Designing a minibinder against ribosomal protein L25

A loop phenylalanine was the most distinctive residue of this site on 50S ribosomal protein L25 from Pirellulaceae. Threonines and acidic residues shared its loop, and a strand tryptophan and a helical stretch bearing an arginine lay nearby.

The target sequence, possibly one domain of the protein: MAETLKATKREKTGKIANRNLRRDGKIPAVLYGDGKDVVHLELCAEQFDSIVRHGVKNITLEGDVSESVVMREVQWDTFGTEVLHVDFFRAGK

The starting minibinder, 66 residues long: SPAYMAAFYKRRTLKARPAAEIEAKKTKSKEAKRLIREIRKHYRKEEYDEELFDLLKRFERIVKAQ

The two are predicted to dock like this:
Amino acid sequence: MAETLKATKREKTGKIANRNLRRDGKIPAVLYGDGKDVVHLELCAEQFDSIVRHGVKNITLEGDVSESVVMREVQWDTFGTEVLHVDFFRAGK
Amino acid sequence: SPAYMAAFYKRRTLKARPAAEIEAKKTKSKEAKRLIREIRKHYRKEEYDEELFDLLKRFERIVKAQ
């Protein structure tokens, strides 16, 4: 079953911006594929934590974008318990 | 699925074990020292579950705040 995930577009990128996002309970993400432009997103860390724990791979992004996506890559911190960044790939229909 | 979740917690908690022990030797936080005792109990019992994962996340937040 696919789950929905709120995603907000963001303008600030880079190491400092991403650190600030994480401090605020957000996870930086990127959306690409299907020959379309890259979109930079931020996610609620708590909502995404539930998704990754339950193994949900098919996601419908809602909010500033409305797209069906799959998780292509999840980057974990060195300790191993916190998500640093997520890649979403456009699934298409 | 329950099988996916069990594998997820086992993978993540085993990945975190070396880092948790490194941080345990460095920390002066009494709360972190209490948490590592509970964390170690789970590892000894081979209980790689959601509770251990949550203990590890809490432990990381404390030691990284130092």

All structures and binding effects here were computed, and only experiments could confirm them.

At the start, the binder surrounded target F79 with A16, A19 and A20 from its first helix and L56, F59 and E60 from its third. Its aromatics Y4, F8, Y9 and F53 lay against target R53, which also formed salt bridges with binder E50 and D54. Each step began from the current lead, the best design up to that point.

In the first step, incorporating L to V at position 56 was predicted to reduce affinity. The leucine had rested against target F79. Valine kept that contact and also reached target T81, so the contacts did not explain the drop, though valine is generally less at home in a helix. Leucine stayed.

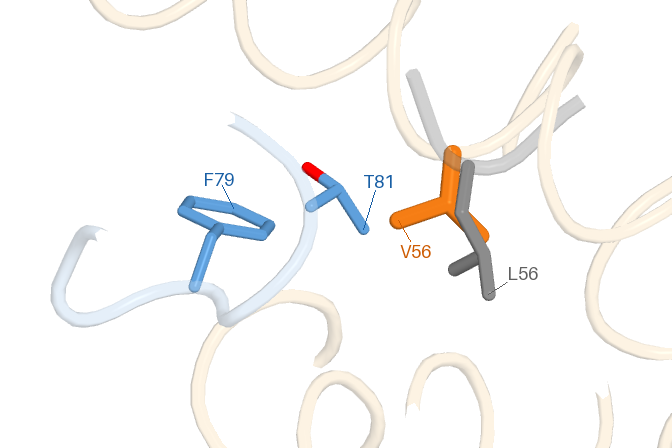
L to V at position 56, with the old side chain in gray, the new one in orange, and target F79 and T81 in blue. Throughout, dashed lines are the polar contacts of just the one model drawn; the text goes by what most predictions agree on, which may be fewer bonds.

The variant with R to K at position 12 came next, and its predicted binding was much weaker than the current lead's. From the first helix, arginine had lain against target W76 and hydrogen-bonded to the backbone of target G80. Lysine kept only the W76 contact, while binder F8 lost touch with target V52 and binder Y9 lost its hydrogen bond to target R53. Positive charge alone was apparently not enough, and arginine was retained.

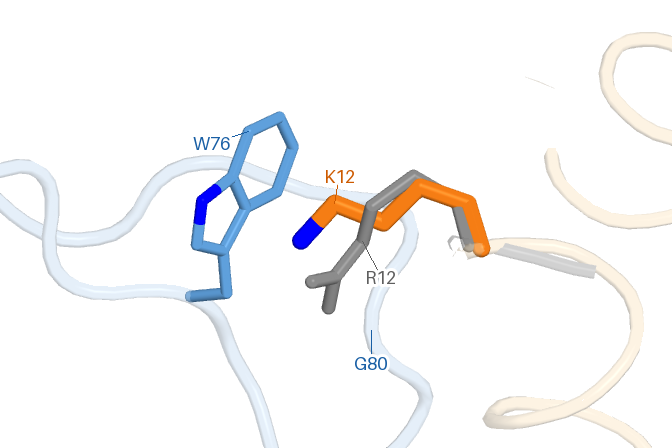
R to K at position 12, with target W76 and G80.

What E to F at position 60 did was reduce predicted binding. The glutamate had touched target F79 and hydrogen-bonded to target T81, despite sitting near the target's acidic D77 and E82. Phenylalanine touched F79 and T81 but could not make that bond. Binder K64 gained contact with F79 while A16, A20 and L56 lost it, suggesting that the ring disturbed the pocket. The substitution was dropped.

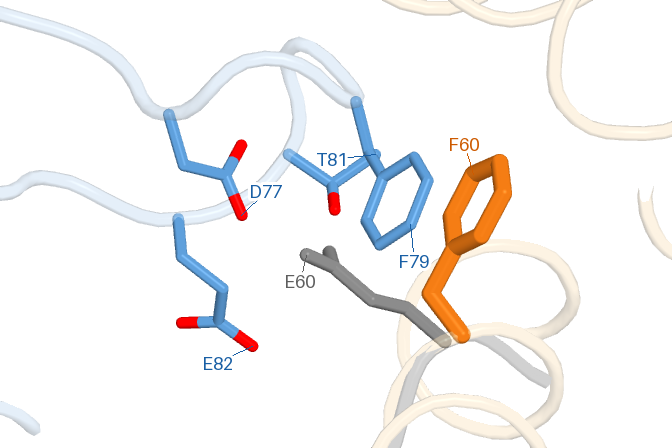
E to F at position 60, with target D77, F79, T81 and E82.

Introducing F to Y at position 8 was predicted to cut affinity sharply. The phenylalanine had nestled among target V52, R53 and W76, and with tyrosine the binder could not be placed reliably. The added hydroxyl may have lacked room or a polar partner there. The current lead stood.

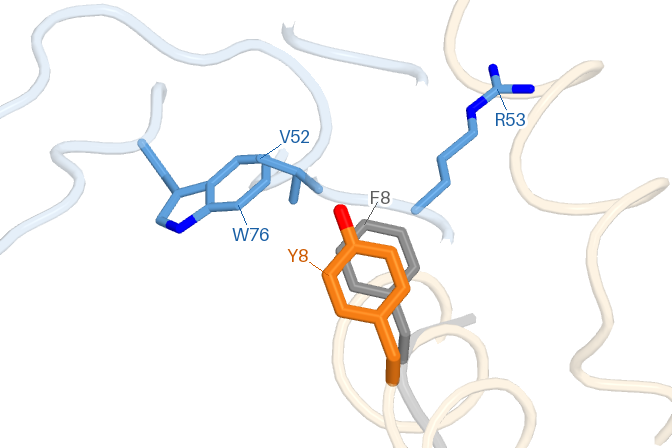
F to Y at position 8, with target V52, R53 and W76.

The next variant combined Y to T at position 4, F to D at 53, K to S at 57 and E to F at 60, and its computed binding was far weaker. Binder Y4 had hydrogen-bonded to the backbone of target V52, binder F53 had touched target R53 and T81, and binder K57 had paired with target D49 and E82. No dependable complex emerged, and the loss could not be assigned to any one substitution. None was kept.

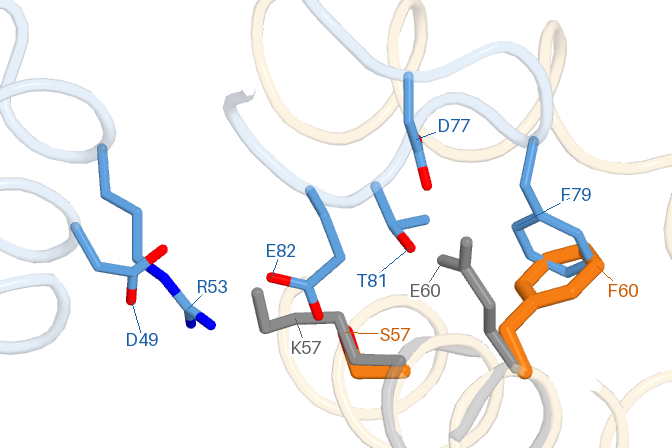
K to S at position 57 and E to F at 60, overlaid on the earlier pose with target D49, R53, D77, F79, T81 and E82.

What F to V at position 8 did, basically, was weaken modelled binding severely, leaving the binder's placement uncertain. Valine was probably too short to span target V52, R53 and W76. With tyrosine also disfavored, the spot seemed to need both the size and the nonpolar edge of phenylalanine, which remained.

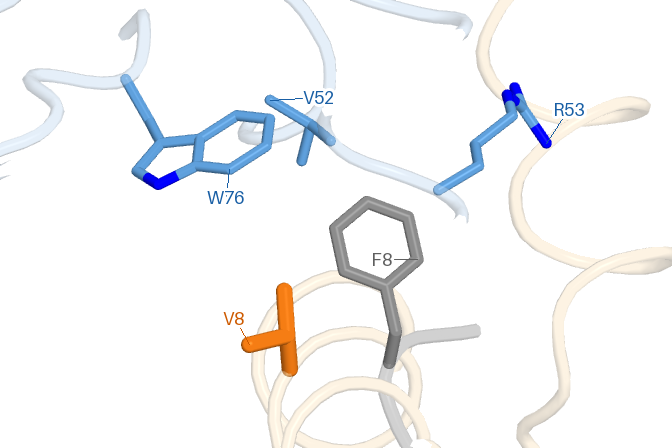
F to V at position 8, with target V52, R53 and W76.

Incorporating A to H at position 19 was predicted to boost affinity. Alanine had touched only target F79. Histidine kept that contact, extended to target T78 and hydrogen-bonded to its backbone, although binder Y9 lost its bond to target R53. A larger side chain with a hydrogen-bond donor seemed to suit this edge of the loop, and the variant became the current lead.

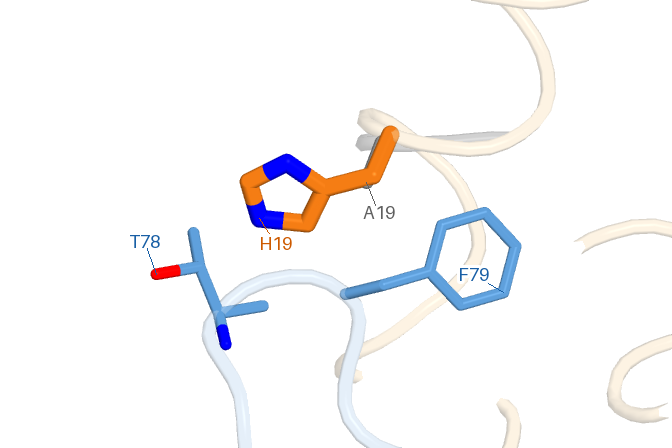
A to H at position 19, with target T78 and F79.

For the variant with E to H at position 60, predicted binding was weaker than that of this new lead. Histidine still touched target F79 and removed the like-charge pairing, but the hydrogen bond to target T81 went, as did a salt bridge from binder K64 to target D77. Recovering the bond from binder Y9 to target R53 apparently did not compensate, and glutamate stayed.

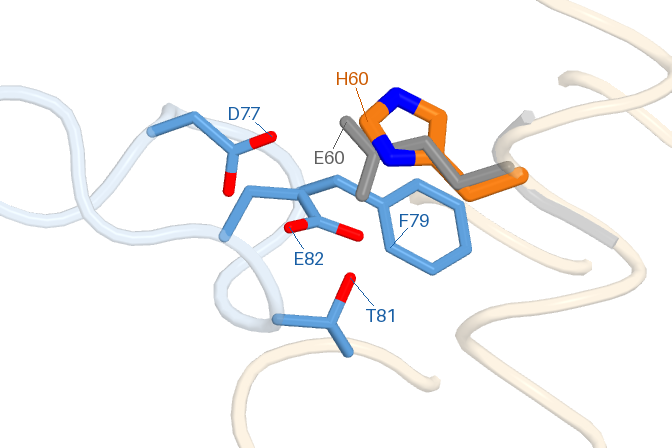
E to H at position 60, with target D77, F79, T81 and E82.

Together, M to R at position 5, R to K at 12, K to R at 57 and E to F at 60 greatly reduced predicted binding. Binder R5 gained a hydrogen bond to target H54, binder R57 added a salt bridge to target D49, and this time K12 held the bond to target G80. However, binder Y4 and F8 lost their hold on target V52, and A16 left target F79. The substitutions at 12 and 60 had each been unfavorable alone and plausibly contributed. The set was discarded.

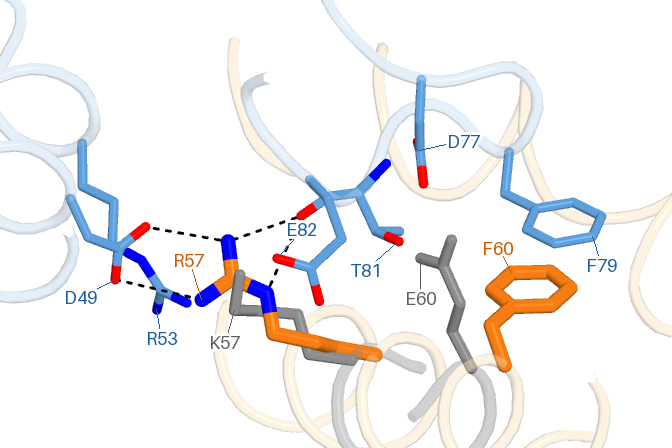
K to R at position 57 and E to F at 60, with target D49, R53, D77, F79, T81 and E82.

Introducing M to Q at position 5 raised predicted affinity. Methionine, early in the first helix, had leaned on target H54, whereas glutamine only grazed target R53 and H54. The contacts offered no clear reason for the gain, though a polar side chain may suit the rim of the interface. Glutamine joined H19 in the current lead.

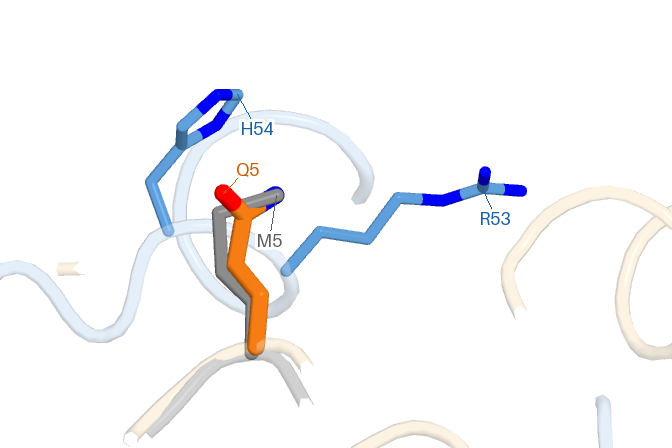
M to Q at position 5, with target R53 and H54.

E to F at position 60 was then assessed on this background, and its computed binding was far weaker. As before, the hydrogen bond to target T81 vanished and binder A16, A20 and L56 came away from target F79. Binder E23 and K64 met that ring instead, presumably a poor exchange for nonpolar neighbors. The current lead was unchanged.

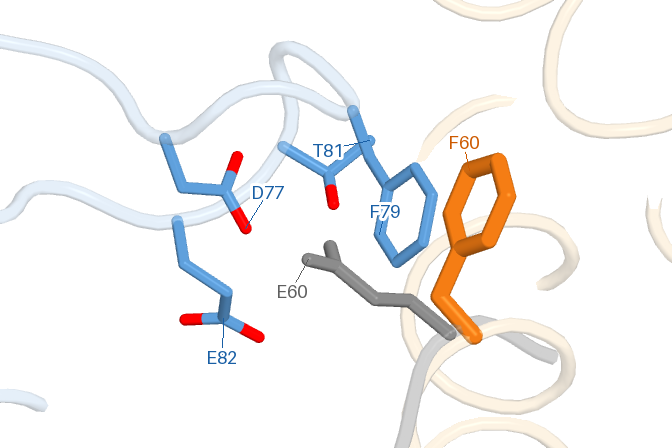
E to F at position 60, with target D77, F79, T81 and E82.

What R to I at position 12, H to L at 19, A to V at 20 and E to L at 23 did jointly was lower predicted binding steeply, with no trustworthy pose. These first-helix positions had faced target W76 and the F79 loop. The greasier side chains could not reproduce the hydrogen bonds to the backbones of target G80 and T78, which may have mattered, but their separate effects were unresolved. None was carried forward.

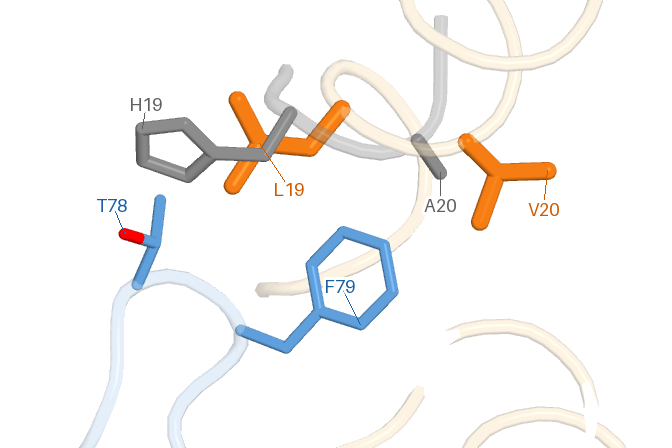
H to L at position 19 and A to V at 20, with target T78 and F79.

Incorporating E to D at position 23 was predicted to reduce affinity greatly, and the complex could not be modelled with confidence. Glutamate had only brushed target F79, so its contacts did not account for so large an effect. Aspartate's lower helix propensity was one possible cause. Glutamate was kept.

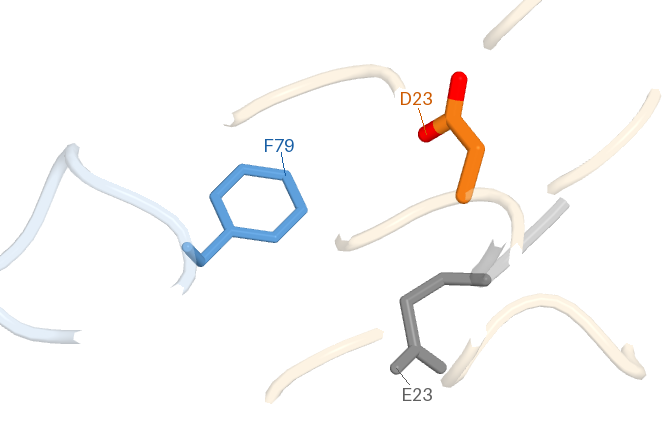
E to D at position 23, overlaid on the earlier pose with target F79.

The variant with R to S at position 12 was expected to bind far more weakly than the current lead, and it found no reliable placement. Serine was probably too short to reach target W76 or G80. Taken with the lysine result, this pointed to a need for arginine's length and flat guanidinium group, and R12 remained.

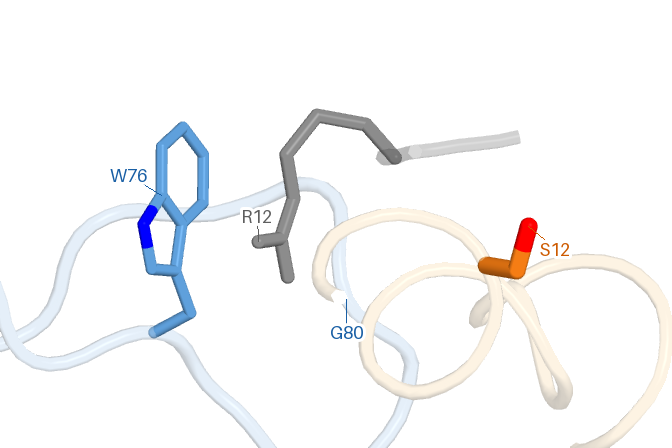
R to S at position 12, overlaid on the earlier pose with target W76 and G80.

The joint effect of I to E at position 22, E to K at 38, K to R at 57 and Q to E at 66 was to boost predicted binding. Only position 57 touched the target steadily. Arginine there preserved lysine's salt bridge to target E82 and hydrogen bond to the backbone of target T81. It also lay against E82 and bridged to target D49, a pairing that lysine had made at the start but since lost. Its broad charged tip plausibly suited these acids, although the other substitutions could also have helped. All were carried forward.

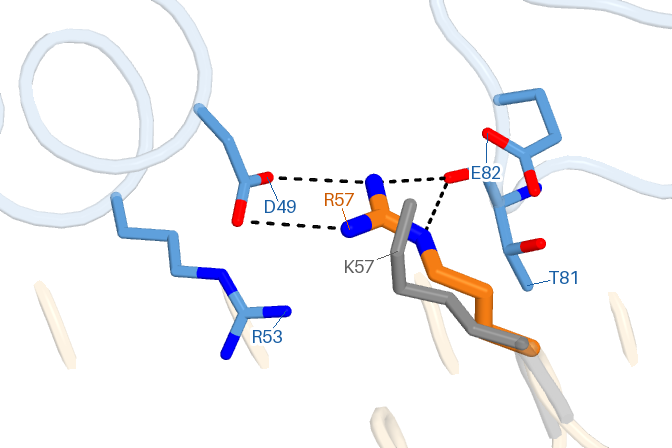
K to R at position 57, with target D49, R53, T81 and E82.

Introducing E to N at position 60 was predicted to leave affinity about the same. Asparagine kept the contact with target F79 and the hydrogen bond to target T81 and added one to target D77, while binder R57 lost some packing against T81. Since phenylalanine and histidine had both forfeited the T81 bond, it seemed to matter more than charge here. The current lead kept its glutamate.

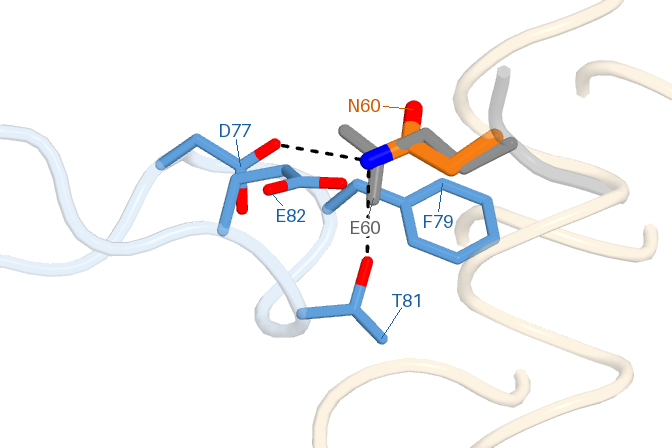
E to N at position 60, with target D77, F79, T81 and E82.

A variant with Y to N at position 4, F to Y at 8, A to E at 16 and F to V at 59 had far weaker computed binding and no credible pose. It altered both the aromatics facing target V52 and R53 and the pocket around target F79. Tyrosine at 8 had been very costly alone, so the part played by the others could not be judged. It was set aside.

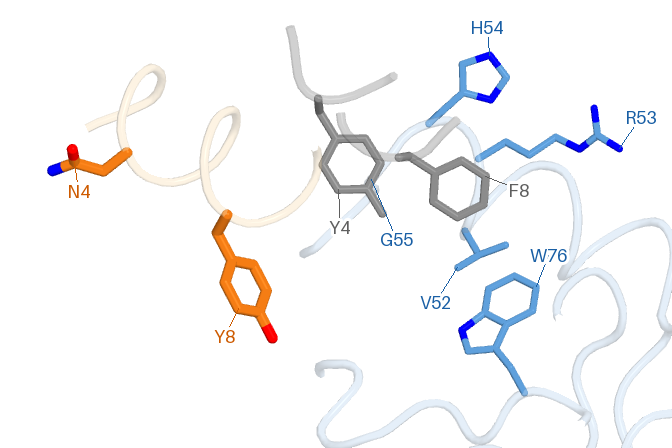
Y to N at position 4 and F to Y at 8, overlaid on the earlier pose with target V52, R53, H54, G55 and W76.

The best design overall carried Q5, H19, E22, K38, R57 and E66. It had a confidently modelled interface and was predicted to bind far better than the starting design.

Its sequence: SPAYQAAFYKRRTLKARPHAEEEAKKTKSKEAKRLIRKIRKHYRKEEYDEELFDLLRRFERIVKAE

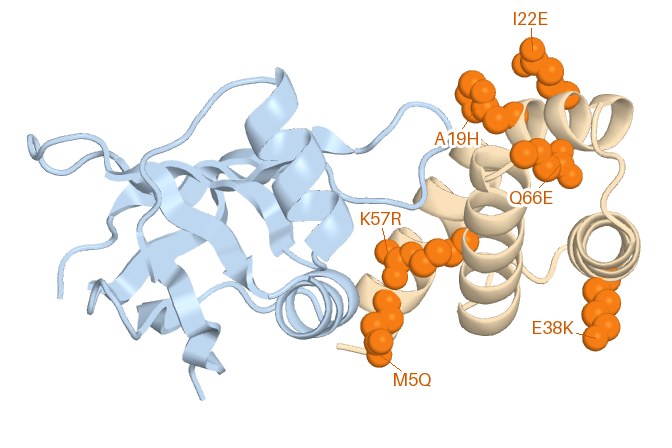
The final complex, with the target in pale blue, the binder in pale orange and side chains that differ from the start as orange spheres.

The predictions favored a binder that enclosed target F79 with small residues at 16 and 20, leucine at 56 and phenylalanine at 59. Around that pocket they favored hydrogen bonds to the target loop: arginine at 12 to G80, histidine at 19 to T78, and glutamate or asparagine at 60 to T81. Phenylalanine was preferred at 8, against target V52, R53 and W76, and glutamine over methionine at 5. The best model also placed aromatics at 4, 9 and 53 and acids at 50 and 54 around target R53, with basic residues at 57, 61 and 64 facing the target's acids, though none of these was tested alone. The choices predicted to be worth avoiding were phenylalanine or histidine at 60, tyrosine or valine at 8, and shorter side chains at 12, 23 and 56, however conservative they looked.